# Mutational analysis of a nanobody designed against a RelE/ParE family toxin

The starting design is a nanobody (VHH) modelled against the helical face of a type II toxin-antitoxin system RelE/ParE family toxin from Asticcacaulis.

Target sequence: MKVILSPRALSDLMDIAGYIAADNPRRAVSFTDEIEVRCRKLGDMPSAGLLFDEEAGVRRVTHARYNIYYRINTDHVRILRILHGARQVGEDDI

Starting design: EVQLVESGGGVVQPGGSLRLSCVASRITYSGNMMAWYRQTPGNQRDWLATIFSNGVTVYADSVKGRFTVSRDNAKNTVYLQMNSLRPEDTALYYCRDPGLFYWGQGTLVTVSS

Numbering is sequential along each chain rather than by an antibody scheme, and residues belong to the nanobody unless marked as the target's. In CDR1, N32 and M33 rest on target M14, with M33 also reaching target V29 and T32. CDR2 covers the target from A21 to V29. Framework D61 forms a salt bridge with target R26, and Y37 hydrogen-bonds to target D33. In CDR3, R96 pairs with target D33 and E36, while F101 lies against target L5, E36 and C39.

All structures and mutational effects described here are computational predictions, not measurements. Each mutant is built from and compared with the baseline, the best design up to that point.

(1) N32Y/P98Q/G99I changes a residue resting on target M14, a proline without steady contact and a glycine that grazes target L5 and L10. The mutant is predicted to bind far better and becomes the baseline. Y32 stays on target M14, Q98 hydrogen-bonds to target T32, and I99 packs against target L13 and M14. F101 also gains target L13 and I35. Isoleucine plausibly covers a hydrophobic patch that glycine left open, although the three contributions cannot be separated.

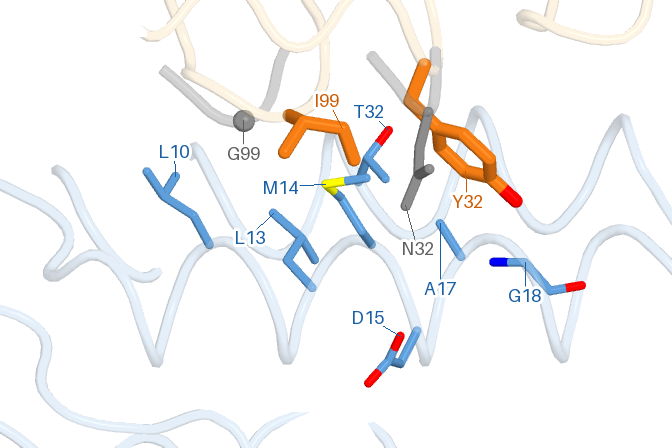
G99I and N32Y near target L10, L13, M14 and A17, with old side chains in gray, new ones in orange and target residues in blue. Here and below, any dashes link polar atoms that lie close in one sampled model; the text goes by what most predictions agree on, which may be fewer bonds.

(2) S30G/Y32N removes a serine with no stable contact and the tyrosine on target M14. Predicted binding is essentially unchanged, and the baseline stays. N32 still meets target M14, while the Q98 hydrogen bond disappears and small contacts shift elsewhere. Neither the tyrosine nor that bond appears essential.

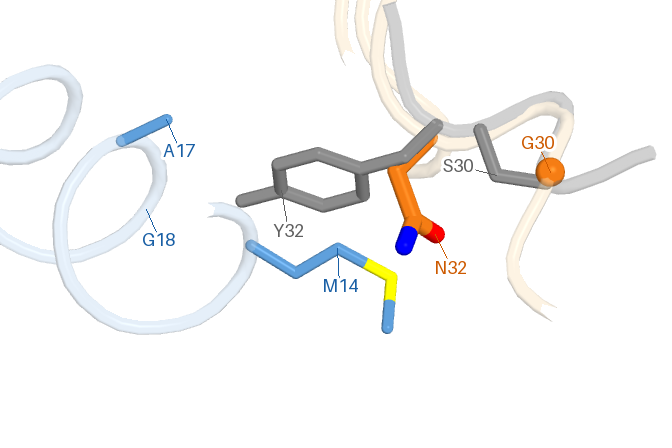
Y32N and S30G with target M14, A17 and G18.

(3) S30A/T50R/L100M alters the same serine, a threonine against target V29 and a leucine against target L10. The modelled interface deteriorates sharply, leaving no reliable binding arrangement. T50R is the likeliest cause, since it puts a long, charged side chain where a small one meets a nonpolar surface.

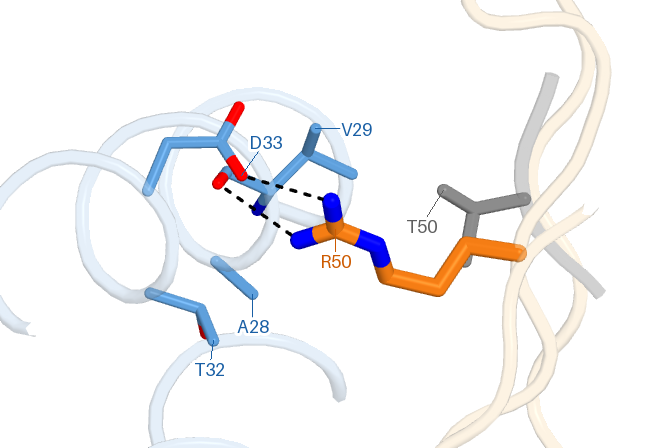
T50R with target A28, V29, T32 and D33.

(4) S30E/V56Y replaces the noncontacting serine and a valine that only brushes target P25. The mutant is predicted to bind about as well as the baseline and is not retained. E30 finds no partner. Y56 packs on target P25 as F52 loses it, so one contact may simply substitute for another.

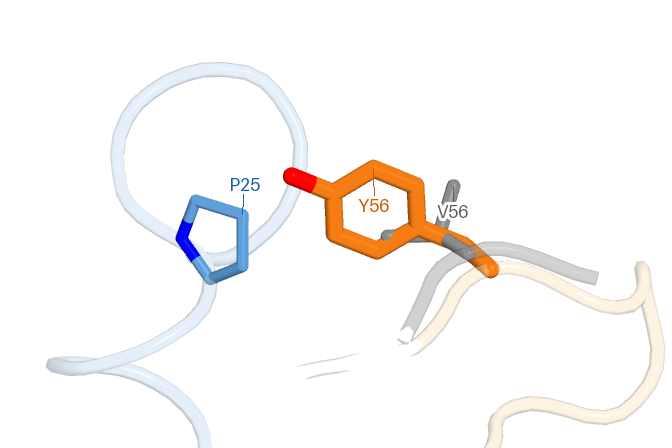
V56Y beside target P25.

(5) Y32N/Y59S/I99R changes residues that respectively contact target M14, skim target R26 and cover target L13 and M14. The combination is predicted to diminish binding greatly. S59 makes a backbone hydrogen bond to target R26, but N32 hardly reaches target M14 and R99 loses target L13. Because Y32N was tolerated in mutant 2, suspicion falls mainly on the charge introduced at the hydrophobic patch.

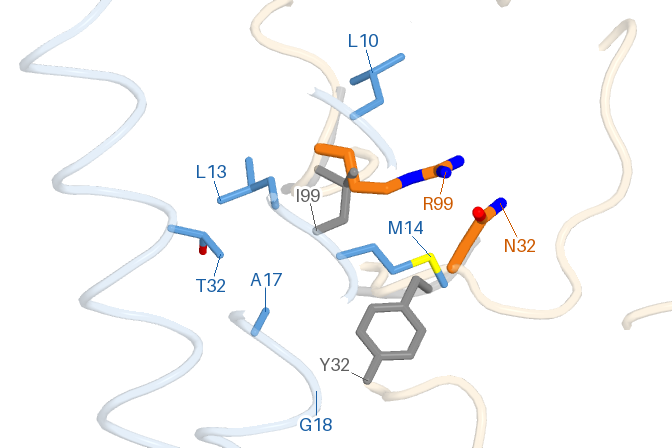
I99R and Y32N with target L13, M14, A17 and G18.

(6) Y32L/F52T replaces the rings on target M14 and on target A21, P25 and A28. Predicted binding is worse. L32 retains target M14, whereas T52 has no lasting contact. Threonine is probably too short to cover the small nonpolar residues that phenylalanine spans.

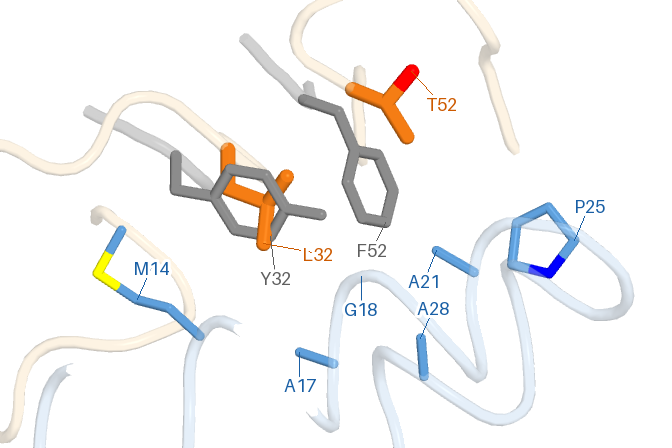
Y32L and F52T with target M14, A21, P25 and A28.

(7) T50Y/Q98E/I99L alters the contacts with target V29, with target T32, and with target L13 and M14. The mutant is predicted to bind much worse, and its placement is uncertain. Tyrosine may crowd position 50, and E98 could be repelled by nearby target D33 and E36. The change in shape at position 99 may also contribute.

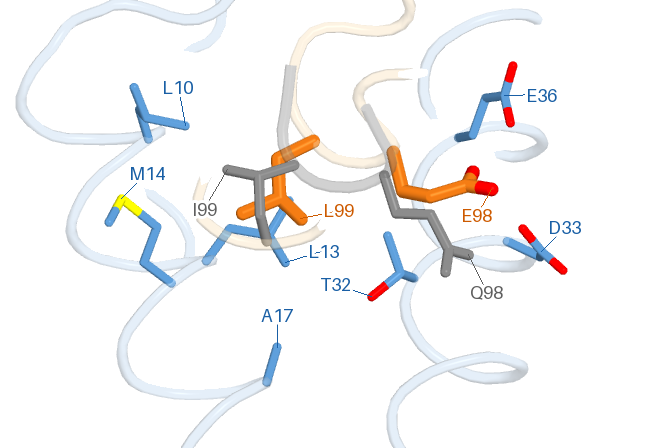
I99L and Q98E with target L13, M14, T32, D33 and E36.

(8) M33S/T50Y/I99V replaces the methionine spanning target A28, V29 and T32, the threonine on target V29 and the isoleucine on target L13 and M14. The modelled interface deteriorates severely, with no dependable pose. Shortening positions 33 and 99 would remove hydrophobic surface. All three mutants with a bulky residue at 50 lose a defined pose, suggesting limited room there, though each carries other mutations.

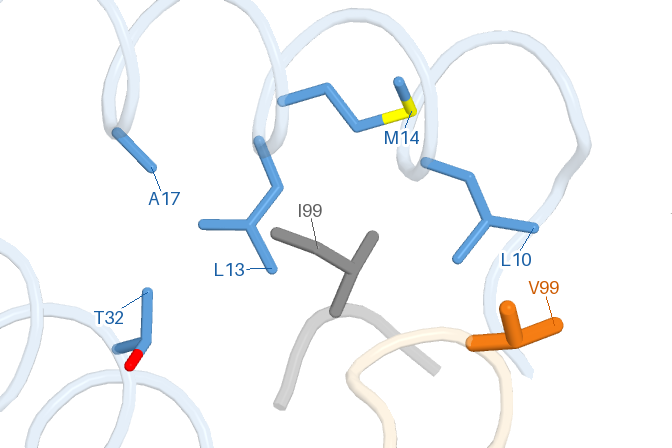
I99V laid onto the baseline's pose, with target L10, L13, M14 and A17.

(9) R96N/F101L removes the arginine paired with target D33 and E36 and the ring lying against target L5, L13, I35, E36 and C39. Together they are predicted to diminish binding. N96 makes no steady contact, and L101 keeps only target L5 and E36, losing the backbone hydrogen bond to target R40. The D61 salt bridge also goes. Lost charge pairing and a less well filled pocket could both matter.

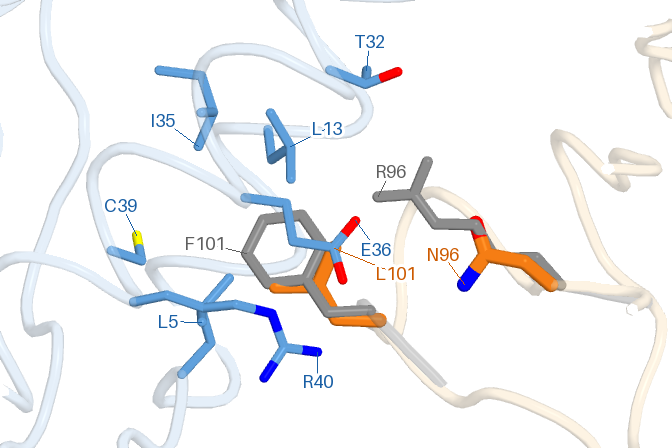
F101L and R96N with target L5, L13, I35, E36 and C39.

(10) G31L/L100G changes a glycine without steady contact and the leucine on target L10. The modelled interface improves, and this mutant becomes the baseline. L31 does not engage the target and G100 scarcely does, but S30 gains target M14, Y32 gains target A17, and V56 settles on target P25. The benefit may be indirect, through altered loop conformations.

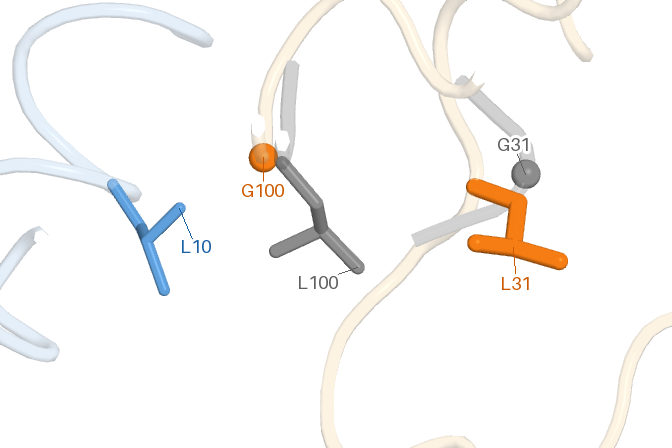
L100G and G31L with target L10.

(11) Y32R/R96D replaces the tyrosine now covering target M14, A17 and G18 and the arginine paired with target D33 and E36. Binding is predicted to be far weaker, and no consistent pose emerges. Aspartate at 96 would turn attraction into repulsion, while R32 would bring charge to a nonpolar surface.

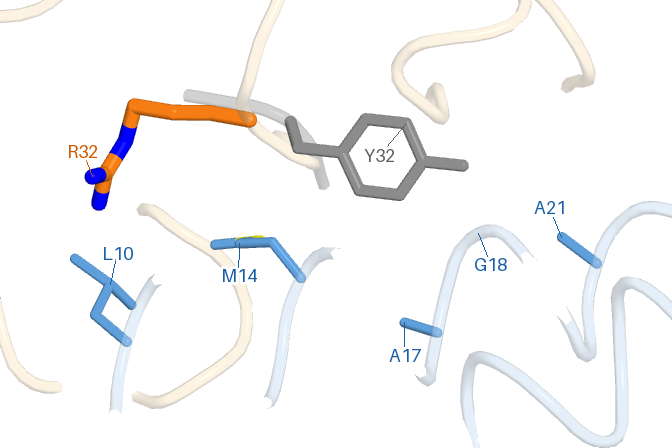
Y32R with target M14, A17, G18 and A21.

(12) Y32W/V58R enlarges the same tyrosine and a valine resting on target P25 and R26. This mutant is predicted to bind worse. W32 shifts from target M14 toward target A21, and F52 loses target A28, possibly through crowding. R58 keeps both contacts but places a positive charge beside target R26.

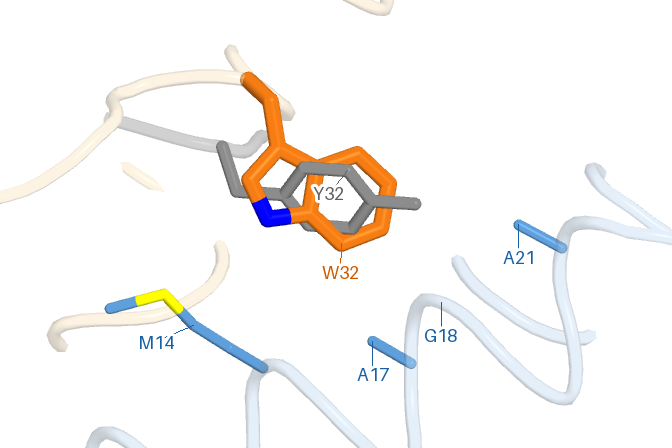
Y32W with target M14, A17, G18 and A21.

(13) V58I/Q98M changes that valine and the glutamine hydrogen-bonded to target T32. The modelled interface is comparable, so the baseline stands. I58 keeps the valine's contacts, and both new side chains reach target V29. The added packing may offset the lost hydrogen bond, or neither may count for much.

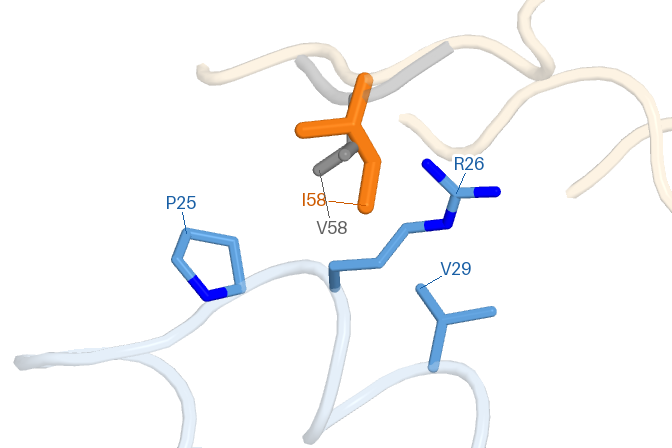
V58I with target P25, R26 and V29.

(14) Y32F/I99K alters the residues covering target M14, A17 and G18 and target L13 and M14. Predicted binding falls steeply. F32 preserves the tyrosine's contacts, but K99 loses target L13, as R99 did. The parallel suggests that position 99 needs a nonpolar side chain.

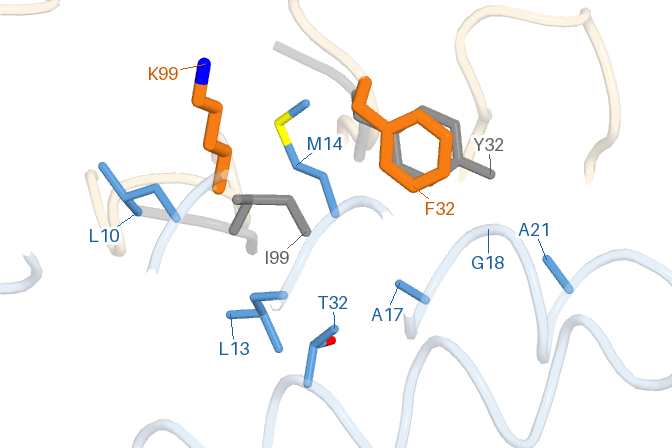
I99K and Y32F with target L13, M14, A17 and G18.

(15) Y32V/V58P/F101P replaces the tyrosine over target M14, the valine on target P25 and R26, and the phenylalanine between target L5 and I35. The mutant is predicted to bind far worse. P58 keeps its partners, V32 retains only target M14, and P101 only target E36. Proline lacks both an aromatic ring and a backbone NH, which may explain the lost packing and the lost bond to target R40.

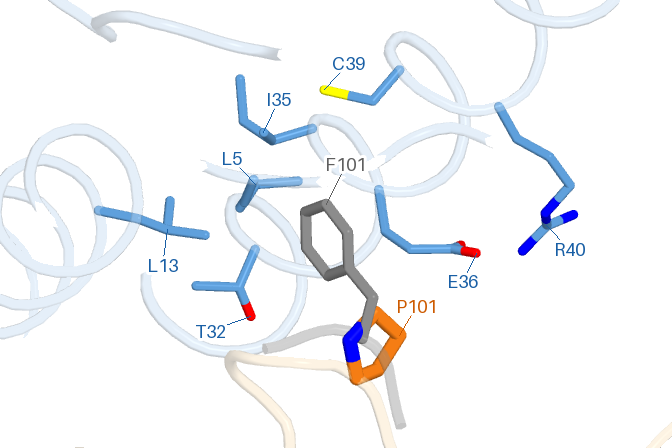
F101P with target L5, L13, I35, C39 and R40.

(16) S30G/Q98P removes the serine now touching target M14 and the glutamine bonded to target T32. The pair is predicted to boost binding and is retained. P98 packs on target T32, and Y29 takes over from S30 on target M14. Y32 leaves target A17 and G18 but hydrogen-bonds to the backbone of target M14. The restored proline may steady CDR3 while G30 lets CDR1 adjust, though neither is tested alone.

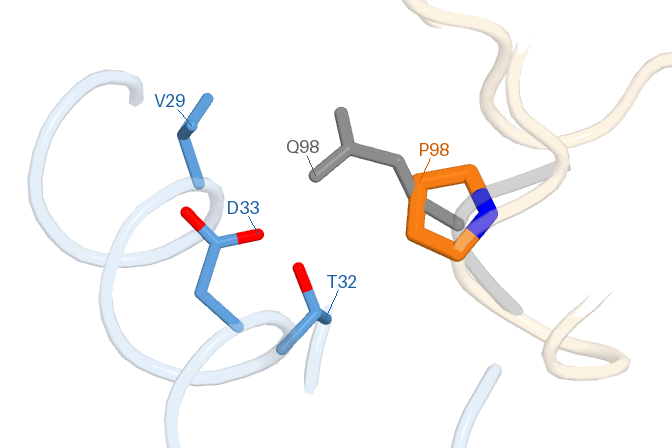
Q98P with target V29, T32 and D33.

Mutant 16 is the best design overall. It carries S30G/G31L/N32Y/G99I/L100G relative to the start, is predicted to bind far better, and has a confidently modelled interface.

Final design: EVQLVESGGGVVQPGGSLRLSCVASRITYGLYMMAWYRQTPGNQRDWLATIFSNGVTVYADSVKGRFTVSRDNAKNTVYLQMNSLRPEDTALYYCRDPIGFYWGQGTLVTVSS

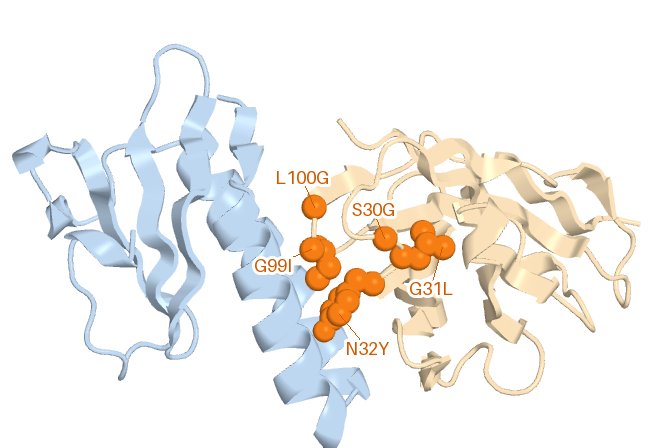
The final complex, with the target in pale blue, the nanobody in pale orange and side chains that differ from the start as orange spheres.

The predictions favor a broad hydrophobic interface supported by complementary charges. Isoleucine at 99 covers target L13 and M14, and phenylalanine at 101 fills the site around target L5, L13, I35 and C39. F52 spans target A21, P25 and A28, while M33 and a small residue at 50 meet target V29. R96 pairs with target D33 and E36, and D61 with target R26. Tyrosine suits position 32 over target M14, although asparagine is tolerated in one background. Positions 30, 56 and 98 accept some variety, and the best design has glycine at 30 and 100 and proline at 98. Since these mutations were tested in combination, individual effects remain inferences, but the predictions argue against positive charge at 99, bulk at 50, loss of the positive charge at 96, and removal of the aromatic rings at 52 and 101.